Q: The target is acyl-CoA thioesterase, with this sequence: MHLHQVRVYYEDTDAGGIVYYANYLKFMERARTEWLRELGFEQDTLMEQSIAFVVKHVEMHNYAPARFNQLLSIETRVVELKGASMTFQQIIKNEQGVTLVSGDIKVACVDLAVMKPKRLPRTLLGEISRVI

The starting minibinder is: SSPADQESRRAFRGFIELARKGEATKDDFIGVARQIRDFLRRARARGSMSPADRALVHEAMRALFGAAREYLRRNQ

Structure prediction before any mutation:
């Protein structure tokens, strides 16, 4: 399980100080990016191998709003791992540990140099398998 | 800078424009992806990249990810 923290700024919220629904997806994407970085797979490294992760499916549930100036915790887990895809479970909590949003996000690994599915790198697959 | 790097910079700027217009094709995605890969490999071998080049290649990457994501969504 990976933990990423995001402070909610005015730019993330509507006029009432509540986070726009679409911005939860942005927070989750940042969390996945940082998770990959910590495993040694930042974007430049991935592009040297022509690898991109493309979101194929999102299922998201909103339980309670996040508000301006809250410090959110985005928990990220891989709940399904296949040769060319993986499914993340991501949970956004407030400082009190209350679940605000949950999401199941399936991503596919794609070789951008030919625009076809690509198997996950062996080293990345090994790192992910240790934490499942 | 090398002739290969000059070619890559032209490809990046050309692709950014095509993507902004919504005119990038699959062949354009493939071409710029290969140019980005090769450019980054040369920069790693050299051990450095100018701030201007870093900004340009990352702008091309953002354009590519956006266009490729949309293409793959439509063609599933």
């Amino acid at each position: 399980m990976h933990l990423h923290q995001v402070r909610v700024y005015y730019e993330d919220t509507d006029a009432g100080g509540i986070v726009y629904y679409a911005n939860y997806l942005k927070f989750m994407e940042r969390a996945r990016t940082e998770w990959l970085r910590e495993l040694g797979f930042e974007q430049d490294t991935l592009m040297e191998q022509s690898i991109a992760f493309v979101v194929k499916h999102v299922e998201m549930h909103n339980y309670a709003p996040a508000r301006f100036n809250q410090l959110l915790s985005i928990e990220t887990r891989v709940v399904e791992l296949k040769g060319a895809s993986m499914t993340f479970q991501q949970i956004i909590k407030n400082e009190q540990g209350v679940t605000l949003v949950s999401g199941d996000i399936k991503v596919a690994c794609v070789d951008l140099a030919v625009m076809k599915p690509k198997r996950l790198p062996r080293t990345l697959l090994g790192e992910i398998s240790r934490v499942i | 800078s090398s002739p290969a790097d000059q070619e890559s910079r032209r490809a990046f700027r050309g692709f950014i424009e095509l993507a902004r217009k919504g005119e990038a094709t699959k062949d354009d995605f493939i071409g710029v992806a290969r140019q980005i890969r090769d450019f980054l490999r040369r920069a790693r071998a050299r051990g450095s990249m100018s701030p201007a080049d870093r900004a340009l290649v990352h702008e091309a990457m953002r354009a590519l990810f956006g266009a490729a994501r949309e293409y793959l969504r439509r063609n599933q």

A: All structures and binding outcomes discussed here are computed rather than measured.

Q: Binder R37, in helix 2, rests against target E48. Would R37N tighten or loosen the grip?

A: Loosen it greatly, the prediction says. No reliable bound arrangement emerges. Asparagine probably lacks the reach and positive charge that suit this glutamate.

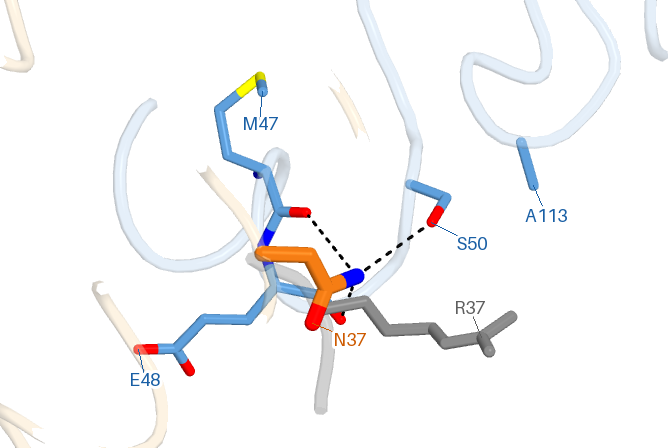
R37N near target M47, E48, S50 and A113, with the old side chain gray, the new one orange and target residues blue. Each close-up shows one of several predicted models, with close polar atoms joined by dashes; some don't hold up in repeat predictions, and the text doesn't count them.

Q: Binder R34, also in helix 2, touches target A113 and hydrogen-bonds to its backbone. Does R34Q retain less affinity than the baseline?

A: No, predicted affinity is about the same, so arginine stays. Glutamine makes no lasting contact, and binder F65 shifts from target L112 to Q43. The hydrogen bond appears dispensable.

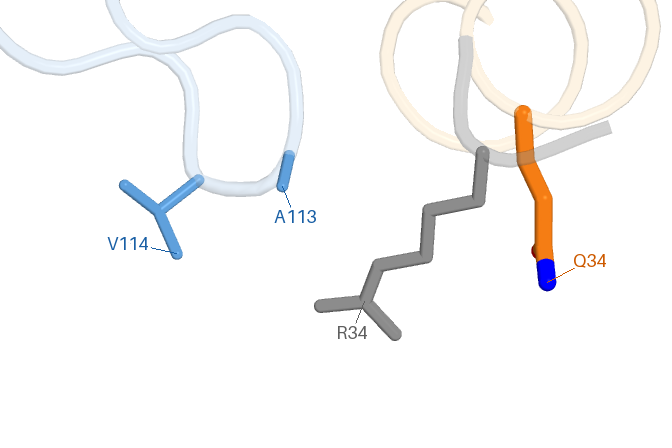
R34Q beside target A113 and V114.

Q: In helix 3, binder R54 forms a salt bridge with target D44. Does R54L compromise recognition?

A: No, predicted recognition is essentially unaffected, and the baseline stands. Leucine only grazes D44. The bridge may add little because water competes for both charges.

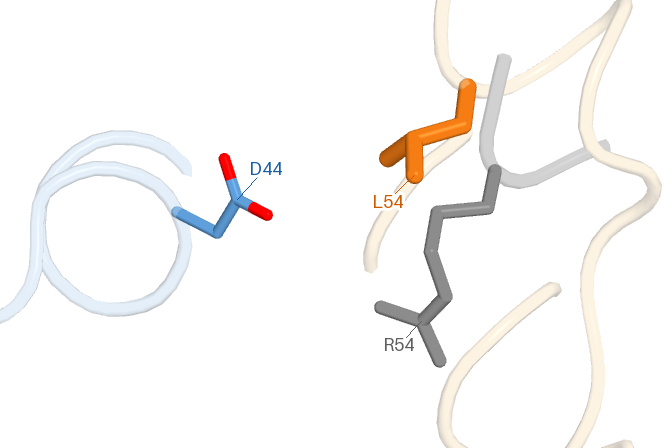
R54L beside target D44.

Q: Binder F65, in helix 3, packs against target M47, A52 and L112. Would F65L outcompete the baseline?

A: Yes, it is predicted to, and it becomes the baseline. Leucine only brushes target Q43, A52 and L112, but binder L40 gains target M47, and binder R69 hydrogen-bonds to the target's F53 backbone. The smaller side chain may let its neighbors settle closer.

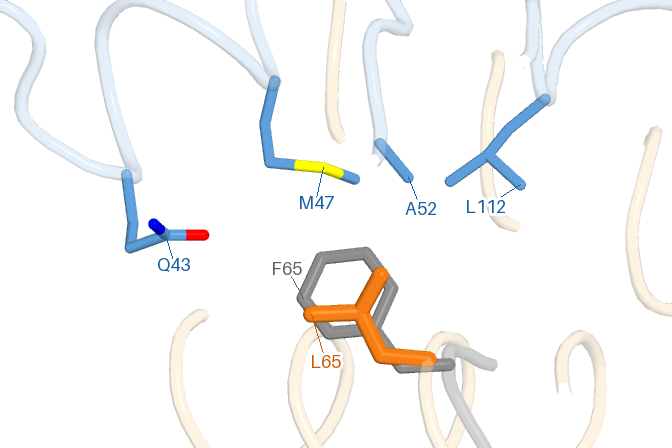
F65L among target Q43, M47, A52 and L112.

Q: If R34V replaced the binder arginine that bonds to target A113, would the design lose grip?

A: Yes, its modelled grip loosens. Valine touches A113 without the hydrogen bond, and a bond between binder Q76 and target K56 disappears. Since glutamine is tolerated without bonding to A113, valine's poor fit in helices is a likelier cause.

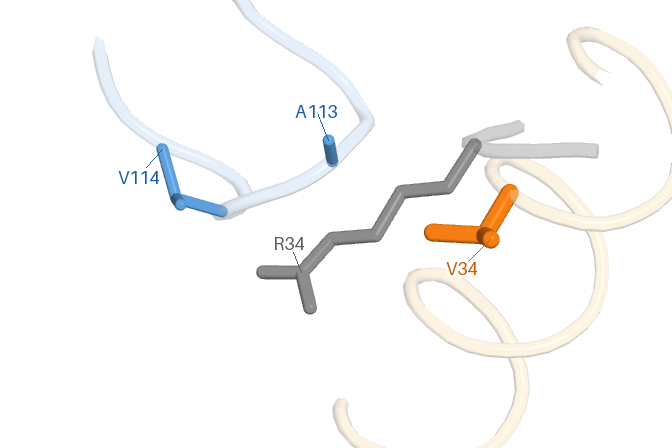
R34V beside target A113 and V114.

Q: Binder R41, in helix 2, lies against target E48 and hydrogen-bonds to its backbone. Would R41E tighten or loosen the grip?

A: Loosen it, by prediction. The new glutamate finds no stable contact, and binder Q76 again loses target K56. Glutamate cannot donate arginine's hydrogen bond and is probably repelled by E48.

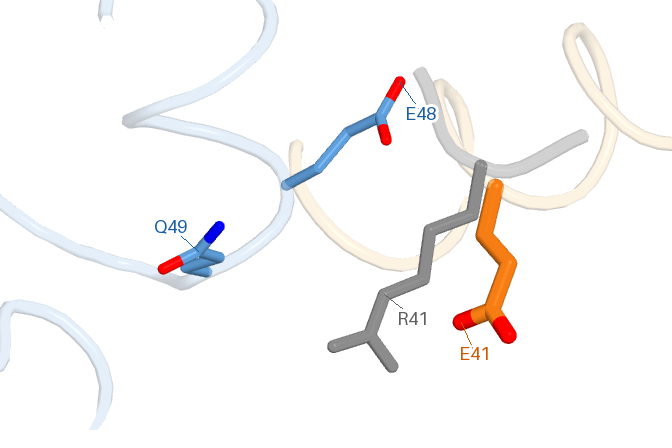
R41E near target E48 and Q49.

Q: In the baseline, binder R69 in helix 3 forms a salt bridge with target E29, bonds to the F53 backbone and touches V54. Does R69K retain less affinity?

A: No, it is predicted to hold more, and it is carried forward. Lysine keeps only the E29 bridge, and binder Q76 loses target K56. Fewer contacts do not explain the gain, though lysine may pair with E29 more comfortably.

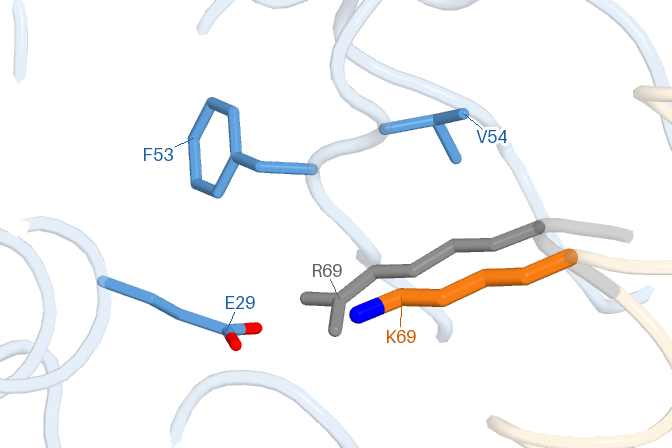
R69K near target E29, F53 and V54.

Q: Binder A68, in helix 3, sits against target M115. Does A68V compromise recognition?

A: Yes, predicted recognition suffers. Valine reaches both L112 and M115 on the target, but binder L72 trades target V110 and M115 for V54. The extra bulk seems to displace a useful neighbor.

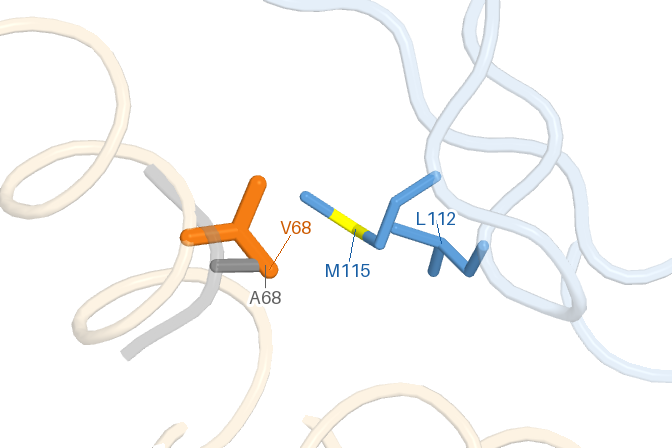
A68V against target L112 and M115.

Q: Would R37K, replacing the binder arginine against target E48, outcompete the baseline?

A: No, it is predicted to lose by a wide margin. Lysine still touches E48, while binder R34 stops packing against target A113. That small change hardly explains the drop. With asparagine also faring badly, arginine's broad, flat tip may matter beyond its charge.

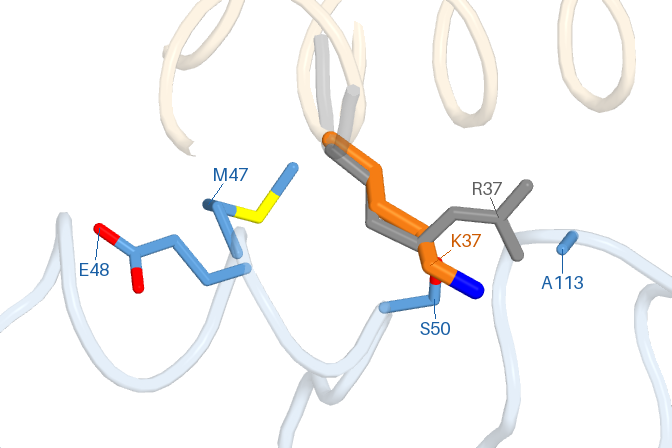
R37K near target M47, E48, S50 and A113.

Q: Binder K69 pairs with target E29. If the K69M variant were made, would it lose grip?

A: Yes, its predicted grip loosens sharply. Methionine lies against target V54 but cannot form the salt bridge, which suggests that charge matters here.

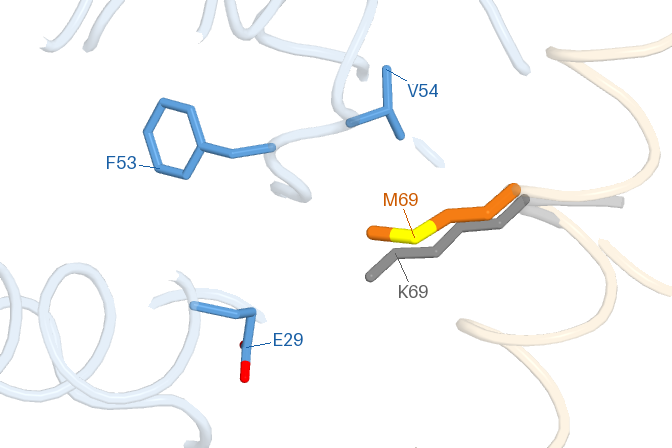
K69M near target E29, F53 and V54.

Q: Binder R34 still bonds to target A113. With L65 and K69 both in place, would R34V tighten or loosen the grip?

A: Loosen it, and the predicted loss is now large. Valine again keeps only the packing against A113. Its branching close to the backbone may strain helix 2, though the contacts do not explain why the penalty grows.

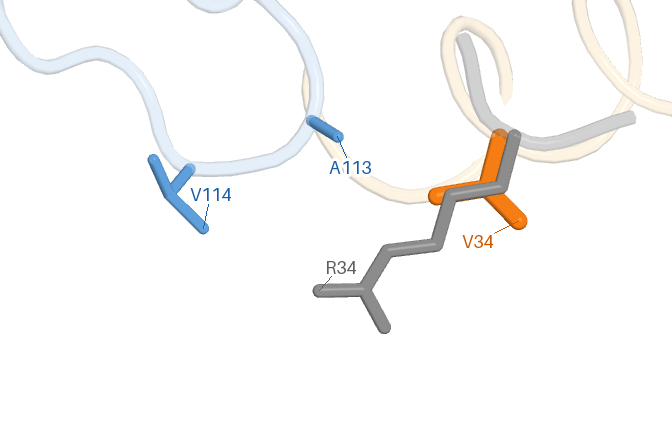
R34V next to target A113 and V114.

Q: Binder L40, in helix 2, packs against target D44, M47 and E48. Does L40N retain less affinity than the baseline?

A: Yes, far less is predicted, and the model cannot place the binder with confidence. Leucine probably covers M47 and the nonpolar parts of its acidic neighbors, a job ill suited to a short polar side chain.

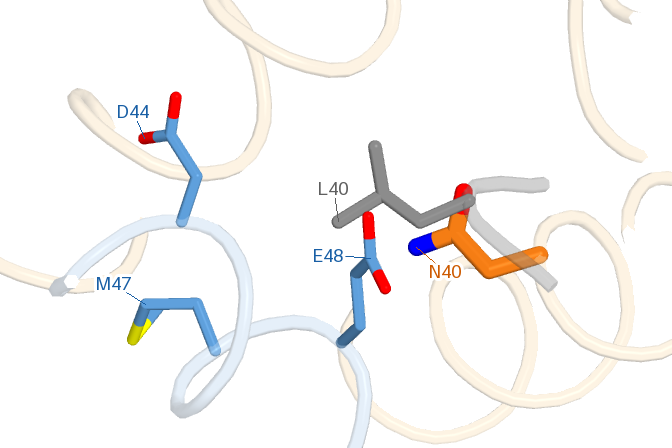
L40N near target D44, M47 and E48.

Q: One turn away, binder I36 also touches target M47. Does I36N compromise recognition?

A: Yes, severely in the prediction. Asparagine hydrogen-bonds to the M47 backbone, and binder A33, L65 and L72 pick up contacts. However, binder R37 loses target E48, and L40 loses target D44 and M47. The new bond apparently cannot repay the disrupted packing.

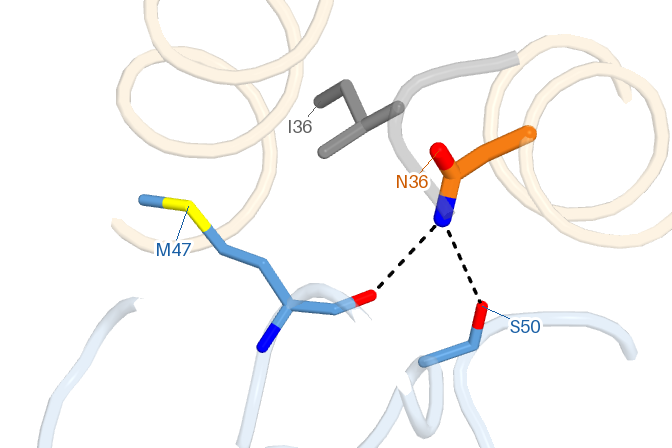
I36N near target M47 and S50.

Q: Binder L65 now rests on target M47. Would L65F, restoring the starting residue, outcompete the baseline?

A: No, it is expected to lose heavily. Phenylalanine touches target M47, A52 and L112, and binder L72 gains target V54, but binder A68 loses target M115. The ring may prop helix 3 out of position, consistent with the earlier preference for leucine.

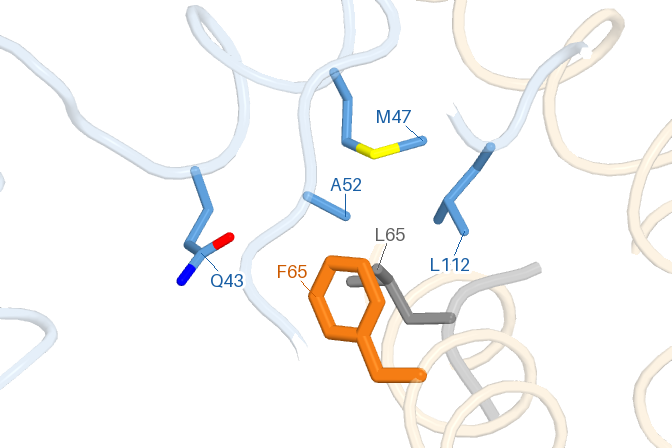
L65F among target Q43, M47, A52 and L112.

Q: Binder F29, in helix 2, touches target M115, while binder L72, in helix 3, touches V110 and M115. With F29M and L72F together, would the design lose grip?

A: No, its predicted grip tightens, and both join the baseline. Binder M29 keeps target M115, while F72 spans target V54, V110, M115 and K116. The ring may fill this largely nonpolar patch better, but neither substitution is tested alone, so neither can take the credit.

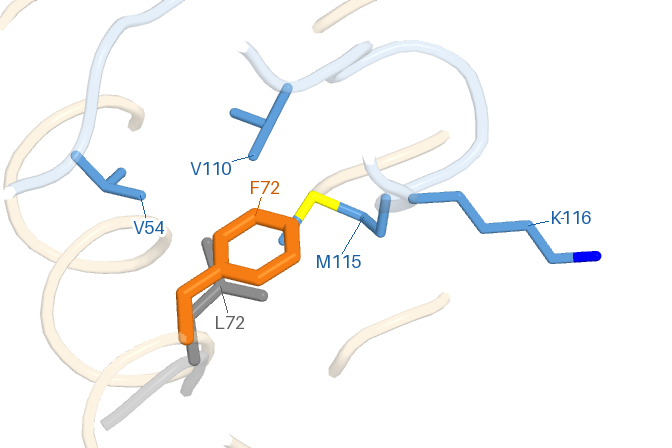
L72F among target V54, V110, M115 and K116.

Q: Binder K69 still pairs with target E29. On this baseline, would K69M tighten or loosen the grip?

A: Loosen it again, though the predicted loss is smaller than before. Methionine touches target V54 and V55, and binder H58 packs against target D44. These contacts seem not to replace the salt bridge.

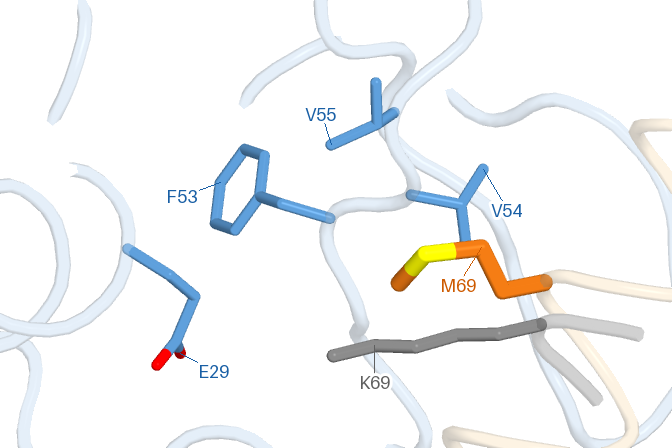
K69M near target E29, F53, V54 and V55.

Q: Binder Y71, in helix 3, lies against target M115. Does Y71V retain less affinity than the baseline?

A: Yes, much less is predicted. Valine still touches M115, so the contacts alone do not explain it. Tyrosine probably covers more of the methionine, and valine may also weaken the helix.

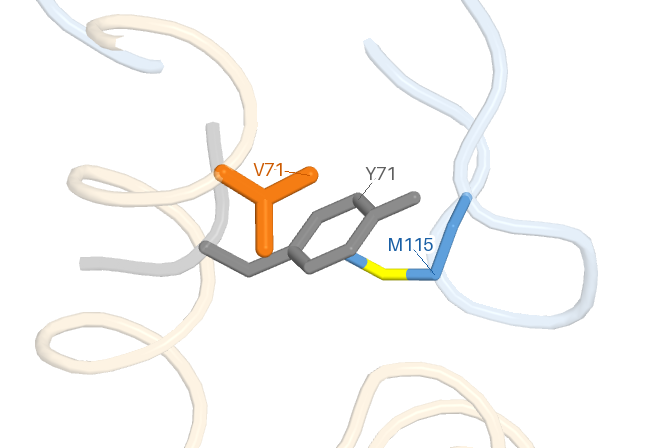
Y71V beside target M115.

Q: Which design comes out best overall?

A: The one carrying F29M, F65L, R69K and L72F, which has a confidently modelled interface and is predicted to bind far better than the start.

Its sequence is: SSPADQESRRAFRGFIELARKGEATKDDMIGVARQIRDFLRRARARGSMSPADRALVHEAMRALLGAAKEYFRRNQ

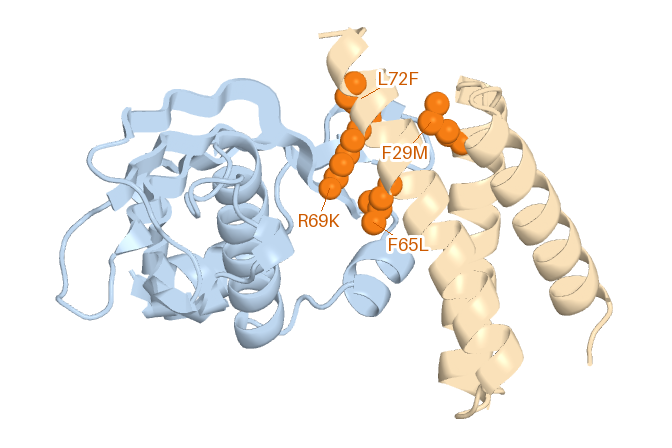
The final complex, with the target pale blue, the binder pale orange and side chains that differ from the start as orange spheres.

Q: What does this target want from a binder?

A: The predictions favor nonpolar cover for two target methionines, supplied by helices 2 and 3. Around target M47, they favor binder I36 and L40, with leucine rather than phenylalanine at 65. Around target M115, they favor small A68, aromatic Y71 and the combination of M29 and F72.

They also favor positive charge facing two target glutamates: arginine at binder 37 and 41 for E48, and lysine at 69 for E29. Binder 54 tolerates leucine and 34 tolerates glutamine, so not every salt bridge or hydrogen bond appears necessary.

The predictions disfavor asparagine at binder 36, 37 or 40, lysine at 37, glutamate at 41, methionine at 69, and valine at 34, 68 or 71. At 65 and 68, they favor a side chain that leaves its neighbors room over one that makes more contacts itself.